# Substitutions in a nanobody against prokineticin Bm8-e

The target was prokineticin Bm8-e from *Bombina maxima*.

Target sequence: AVITGVCDRDAQCGSGTCCAASAFSRNIRFCVPLGNNGEECHPASHKVPYNGKRLSSLCPCNTGLTCPKSGEKFQCS

Starting nanobody, numbered sequentially rather than by an antibody scheme: ELQLVESGGGLVQAGGSLTVSCAASGRIDSRYIMAWSRQAPGKERELVAGILTNGNTFYADTVKGRFTISRDNAKNTLYLQMNSLKPEDTAMYYCAAYKLRPGSGEPEAAYWGQGTQVTVSG

The predicted pose of the binder on its target:
Amino acid sequence: AVITGVCDRDAQCGSGTCCAASAFSRNIRFCVPLGNNGEECHPASHKVPYNGKRLSSLCPCNTGLTCPKSGEKFQCS
Amino acid sequence: ELQLVESGGGLVQAGGSLTVSCAASGRIDSRYIMAWSRQAPGKERELVAGILTNGNTFYADTVKGRFTISRDNAKNTLYLQMNSLKPEDTAMYYCAAYKLRPGSGEPEAAYWGQGTQVTVSG
Repeated sequence: AVITGVCDRDAQCGSGTCCAASAFSRNIRFCVPLGNNGEECHPASHKVPYNGKRLSSLCPCNTGLTCPKSGEKFQCS
Repeated sequence: ELQLVESGGGLVQAGGSLTVSCAASGRIDSRYIMAWSRQAPGKERELVAGILTNGNTFYADTVKGRFTISRDNAKNTLYLQMNSLKPEDTAMYYCAAYKLRPGSGEPEAAYWGQGTQVTVSG
């Protein structure tokens, strides 16, 4: 999983990434790879591309995966 | 296991320039963001600048245009060039390495140096 850039919106990121919120500042976002199998996800995340500024630090799951509840968490599978 | 050591802080007059350095022990891979943060007396630590392994940088609005973050991969050293310094830049400056959680913009771990004091008079 490699962060590929700084962004405001998904359109500024390459395929296979989303412009996720950072924990550092409300105005800083990173191009973060989409979630792979077993990685935590948010079930309400907008699909890529989202035209707005994402509020979640979690990207949607990668193509072919869904975000089901697994125990107490949601994880890509 | 990653250790960070800051140096180069000191006293400087307003309008002056100063560069602080951070030597890292160990290899910084692509899951790390290297950053500088600062803490002034009575305030919370705040992000100043960061750099991704691909060279992309980001800055707090309060320092944009005056500060430049850079990295020398051969020396495993992070730099912060500070120009046009103001009294409000006075703070302890900390080097940080953030290891990000896979698939997330949140760190799962952070490594901090001991800090280097920058004092801007005038």

All structures and binding effects came from predictions of the complex, and none was measured.

## Asparagine 56 to glutamine

Changing the binder's asparagine 56 to glutamine, in CDR2, was predicted to improve binding. Asn56 had only grazed target Thr4, Gly5 and Val6, whereas the longer Gln56 hydrogen-bonded to the Val6 backbone. Binder Gly103 also gained a backbone hydrogen bond with target Cys59, so the benefit may not have been local. The substitution was kept.

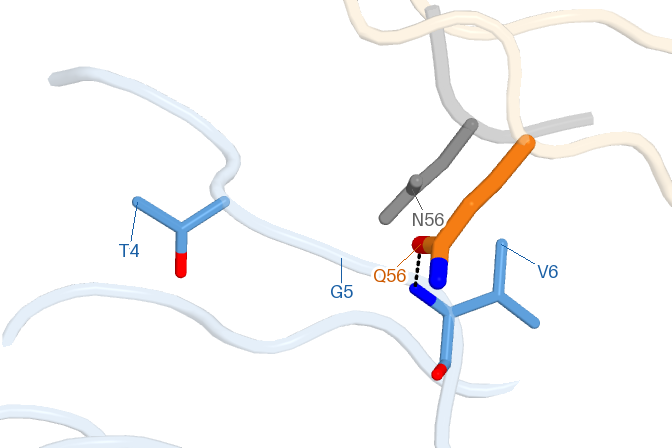
Asparagine 56 to glutamine beside target Thr4, Gly5 and Val6, with the old side chain gray, the new one orange and target residues blue. These views use one predicted model apiece and draw its polar contacts as dashes; only those that persist from model to model count as bonds in the text.

## Leucine 100 to glycine and serine 104 to isoleucine

In CDR3, leucine 100 to glycine with serine 104 to isoleucine was computed to be strongly unfavorable. Leu100 had rested against target Ile3 and Phe30, and Ser104 had hydrogen-bonded to the backbone of target Ser57. The mutant could not be placed reliably on the target. Losing either the hydrophobic side chain or the hydroxyl could have been responsible.

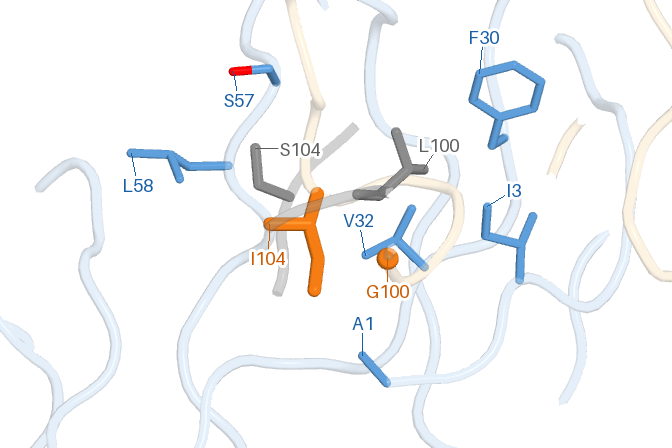
Leucine 100 to glycine and serine 104 to isoleucine, overlaid on the earlier pose near target Ile3, Phe30 and Ser57.

## Leucine 100 to phenylalanine

Predicted affinity increased with leucine 100 to phenylalanine. The ring retained the contacts with target Ile3 and Phe30 and reached Phe24, probably filling this hydrophobic patch more fully. Binder Asp61 gained a hydrogen bond to target Asn27, while binder Ile33 and Leu52 lost contact with target Phe30. This mutant became the best design so far.

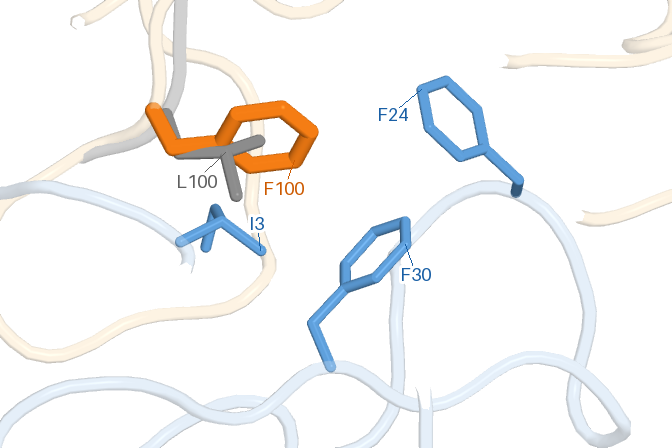
Leucine 100 to phenylalanine, with target Ile3, Phe24 and Phe30.

## Glutamine 56 to threonine

The predicted effect of glutamine 56 to threonine was roughly neutral. Thr56 merely brushed target Val6, without the hydrogen bond to its backbone. That bond was apparently dispensable, or was offset by new packing such as binder Phe100 against target Val2. Gln56 stayed.

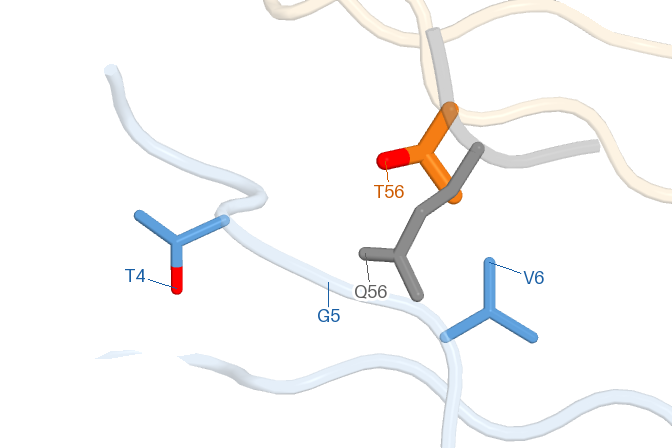
Glutamine 56 to threonine, with target Thr4, Gly5 and Val6.

## Threonine 57 to phenylalanine

Threonine 57 to phenylalanine, in CDR2, was predicted to impair binding severely. Thr57 had lain at the edge of the interface near target Val6, and Phe57 found no consistent partner. Binder Gln56 lost its bond to Val6, and binder Phe58 lost contact with target Phe24. The bulky ring may have disturbed its neighbors while contributing nothing itself.

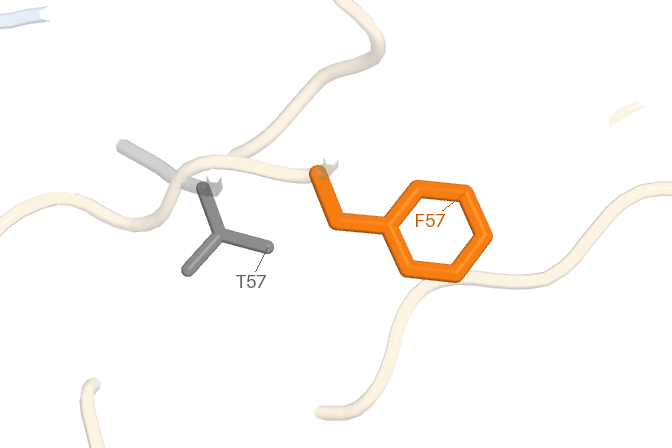
Threonine 57 to phenylalanine, with no target residue near enough to draw.

## Tyrosine 98 to arginine and glycine 105 to asparagine

Combining tyrosine 98 to arginine with glycine 105 to asparagine, both in CDR3, sharply decreased predicted affinity. Tyr98 had lain against target Phe24, and Gly105 had formed backbone hydrogen bonds with target Ala23 and Ser57. No dependable arrangement of the complex emerged. A charge beside the hydrophobic patch or a side chain on the closely approaching backbone could each explain this.

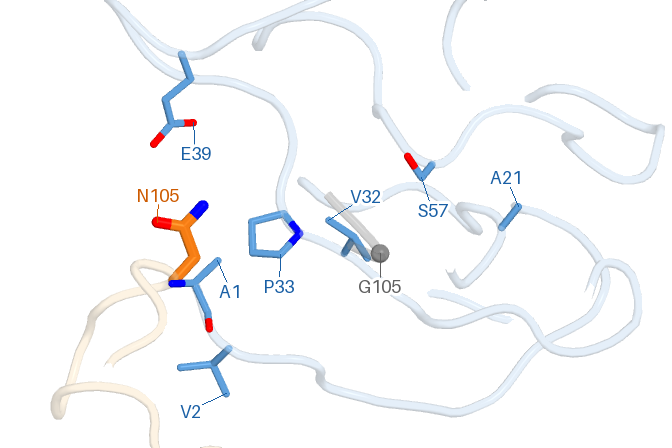
Glycine 105 to asparagine, overlaid on the earlier pose with target residues including Ala21, Val32 and Ser57.

## Phenylalanine 100 to valine

Phenylalanine 100 to valine had a negative predicted effect. Where the ring had spanned target Ile3, Phe24 and Phe30, valine reached only Ile3, and binder Asp61 lost its bond to target Asn27. Hydrophobic character without reach seemed insufficient here.

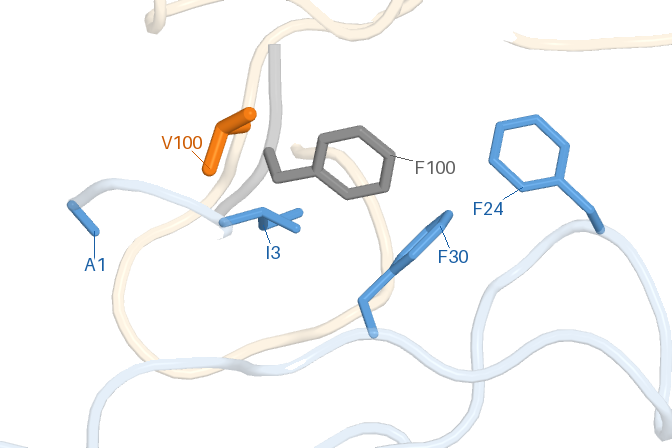
Phenylalanine 100 to valine, with target Ala1, Ile3, Phe24 and Phe30.

## Isoleucine 33 to valine and glutamate 106 to valine

Isoleucine 33 to valine in CDR1, together with glutamate 106 to valine in CDR3, was computed to be favorable. Val33 preserved the contact with target Ile3. Glu106 had only skimmed target Ala23 and Ser57, whereas Val106 settled against Ala23, whose methyl group plausibly suited a small nonpolar partner.

Binder Ser30 gained contact with target Ala1, and binder Arg31 and Phe100 with target Val2, although Phe100 left target Phe24. Neither substitution was tested alone, so neither could claim the gain. Both were carried forward in the new best design so far.

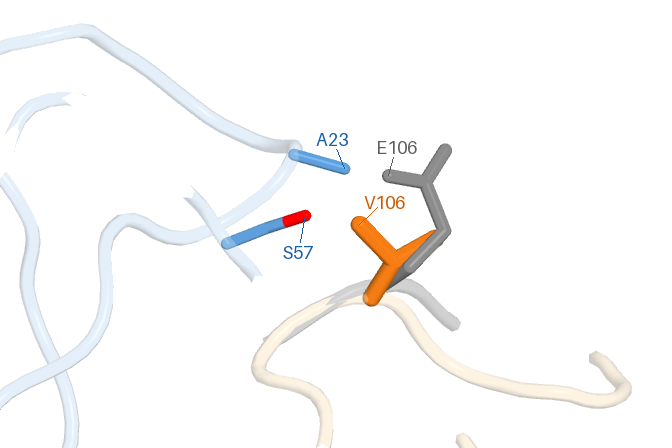
Glutamate 106 to valine, with target Ala23 and Ser57.

## Glutamine 56 to isoleucine and arginine 101 to tyrosine

For glutamine 56 to isoleucine with arginine 101 to tyrosine, the predicted effect was strongly negative. Gln56 had bonded to the backbone of target Val6, and Arg101 in CDR3 had formed a salt bridge with target Glu39. Isoleucine lacked the polar group and tyrosine the charge for those interactions, but the mutant's placement was too uncertain to show what happened.

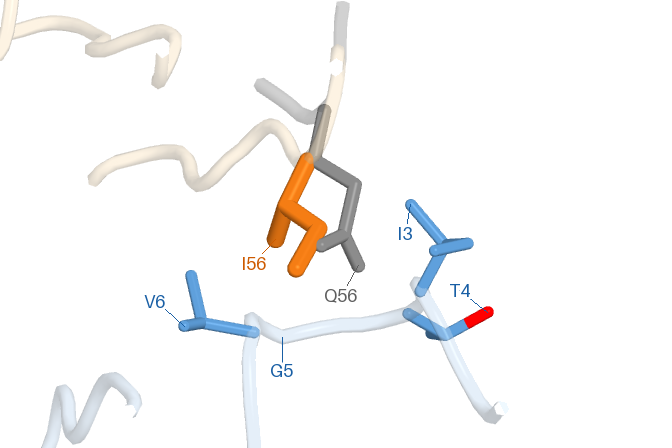
Glutamine 56 to isoleucine, with target Ile3 through Val6.

## Glycine 103 to arginine

Glycine 103 to arginine, in CDR3, was predicted to impair binding. Gly103 had made backbone hydrogen bonds with target Pro33 and Cys59. Arginine lay against target Pro33, Gly35 and Glu39, formed a salt bridge with Glu39, and bonded to the Glu40 and Cys59 backbones. However, binder Ser30, Arg31 and Val33 lost their packing against the target's N-terminus. Accommodating arginine may have cost more there than it gained locally.

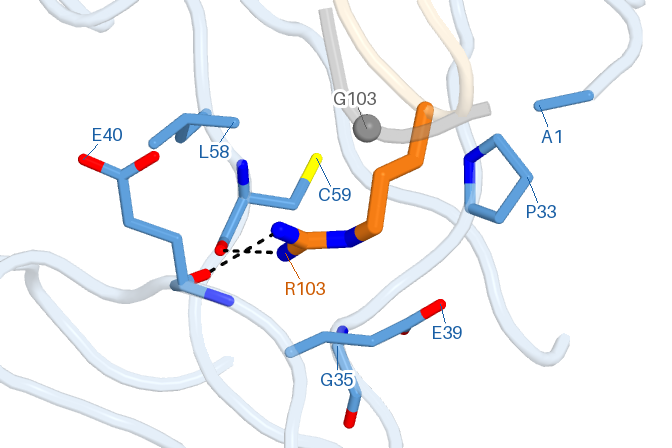
Glycine 103 to arginine, with the old binder overlaid on the new pose near target Pro33, Glu39 and Cys59.

## Phenylalanine 100 to isoleucine

Predicted affinity decreased greatly with phenylalanine 100 to isoleucine. Phe100 had touched target Val2, Ile3 and Phe30, but Ile100 kept only Ile3. The binder also lost the Asp61 hydrogen bond and the Arg101 salt bridge. Like valine, this beta-branched residue probably could not cover the surface that a flat ring did.

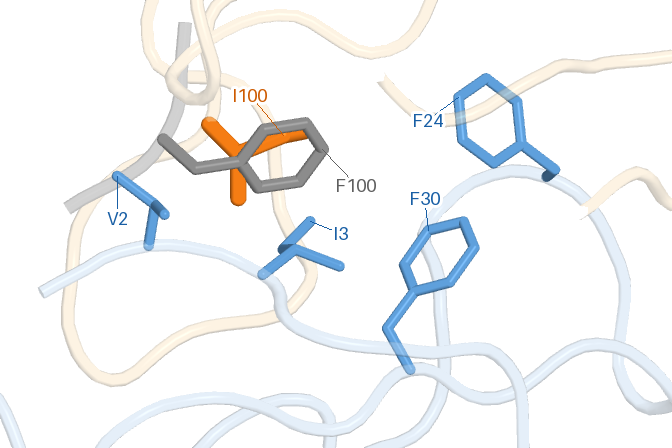
Phenylalanine 100 to isoleucine, with target Val2, Ile3, Phe24 and Phe30.

## Glycine 103 to serine

The mutant carrying glycine 103 to serine was computed to be unfavorable. Serine kept the backbone bond with target Cys59 but not with Pro33, and binder Arg101 lost its salt bridge to target Glu39. Taken with the arginine result, this suggested that the loop relied on glycine's small size or backbone freedom.

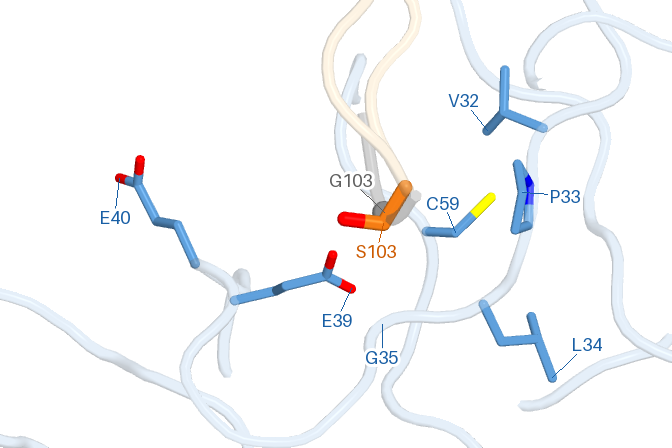
Glycine 103 to serine, with target residues including Pro33, Glu39 and Cys59.

## Glutamine 56 to tryptophan and phenylalanine 100 to tryptophan

Glutamine 56 to tryptophan plus phenylalanine 100 to tryptophan was predicted to impair binding greatly. Gln56 had bonded to target Val6, and Phe100 had fitted against target Val2, Ile3 and Phe30. The mutant gave no trustworthy binding geometry. Either indole might have been too bulky, and their effects could not be separated.

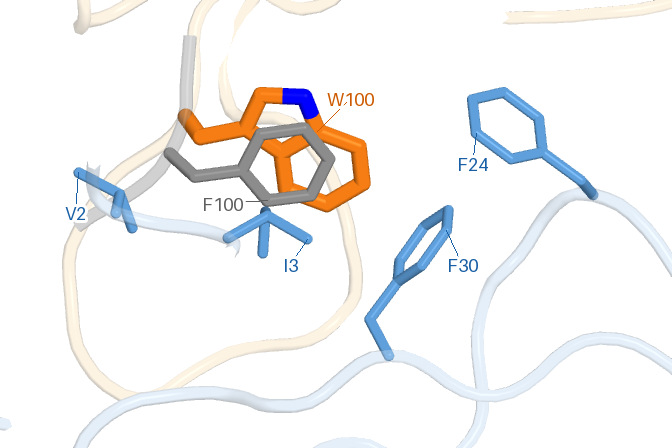
Phenylalanine 100 to tryptophan, with target Val2, Ile3, Phe24 and Phe30.

## Asparagine 54 to serine and phenylalanine 100 to leucine

Pairing asparagine 54 to serine, in CDR2, with phenylalanine 100 to leucine had a large negative predicted effect. Asn54 had hydrogen-bonded to the backbone of target Thr4, which the shorter serine scarcely reached. Leu100 held target Ile3 and Phe30 but lost Val2. Leucine had already fared worse than phenylalanine and probably contributed, leaving serine's share unknown.

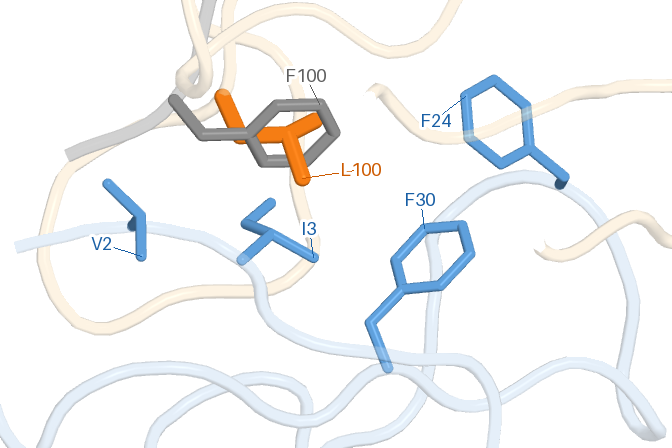
Phenylalanine 100 to leucine, with target Val2, Ile3, Phe24 and Phe30.

## Valine 106 to leucine

With valine 106 to leucine, predicted affinity decreased. Leucine kept valine's contact with target Ala23 and added Ser57. Yet binder Arg31 came away from target Val2, and binder Arg101 lost its salt bridge with target Glu39. The larger side chain may have shifted CDR3 at the expense of more useful interactions.

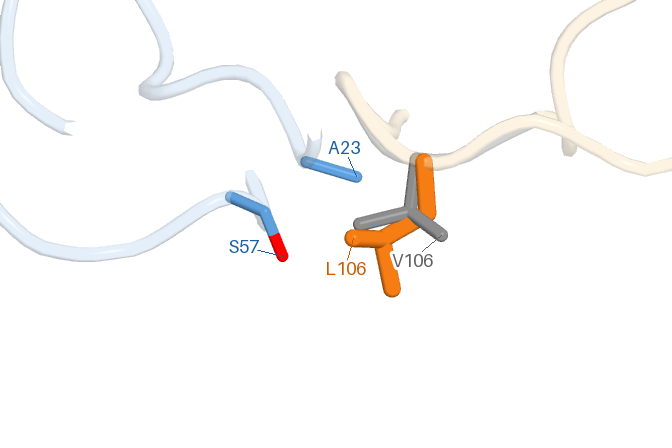
Valine 106 to leucine, with target Ala23 and Ser57.

## Threonine 53 to isoleucine

Threonine 53 to isoleucine, in CDR2, left predicted affinity essentially unchanged. Both residues made only glancing contact with target Ala1, which probably explained the indifference. Thr53 was retained.

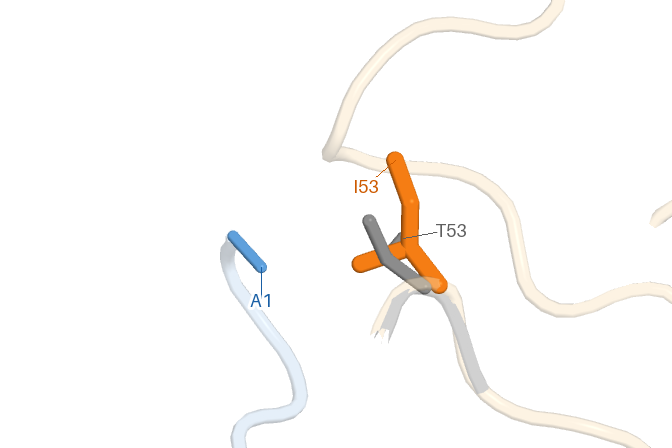
Threonine 53 to isoleucine, with target Ala1.

## The final design and what the target favored

The best design overall combined isoleucine 33 to valine, asparagine 56 to glutamine, leucine 100 to phenylalanine and glutamate 106 to valine. It was predicted to bind far better than the starting nanobody, with a confidently modelled interface.

Final sequence: ELQLVESGGGLVQAGGSLTVSCAASGRIDSRYVMAWSRQAPGKERELVAGILTNGQTFYADTVKGRFTISRDNAKNTLYLQMNSLKPEDTAMYYCAAYKFRPGSGVPEAAYWGQGTQVTVSG

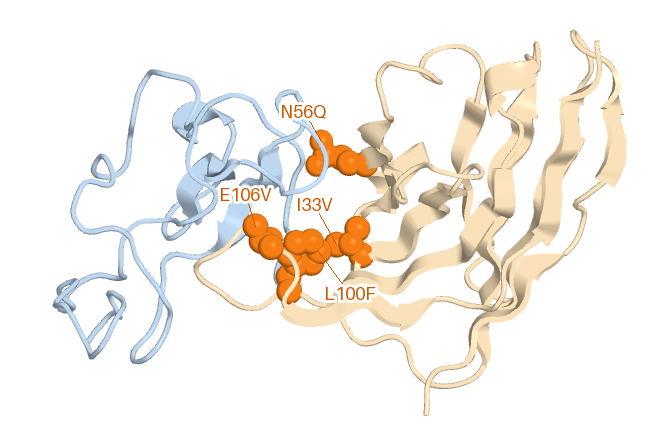
The final complex, with the target pale blue, the binder pale orange and the substituted side chains as orange spheres.

The predictions favored hydrophobic cover over the target's N-terminal segment and its Phe24 and Phe30. At binder position 100, phenylalanine outperformed leucine, valine and isoleucine. The binder's aromatic Phe58 and Tyr98 and aliphatic Val33, Leu47 and Leu52 completed this surface, while a compact Val106 met target Ala23.

The favored polar contacts went largely to the target's backbone. The binder's Asn54 and Gln56 amides reached target Thr4 and Val6, although threonine served about as well at 56. Binder Gly103 paired with target Pro33 and Cys59, and binder Gly105 with target Ser57. Among charged residues, binder Arg101 met target Glu39, and framework Asp61 met target Asn27.

The predictions argued against a smaller aliphatic residue at binder position 100, replacing Gly103, a bulky ring at 57 and enlarging Val106. Substitutions at 54, 98, 101, 104 and 105 fared badly only as tested in pairs, so those warnings were less certain. Extra contacts at one residue were not enough when the rest of the interface loosened.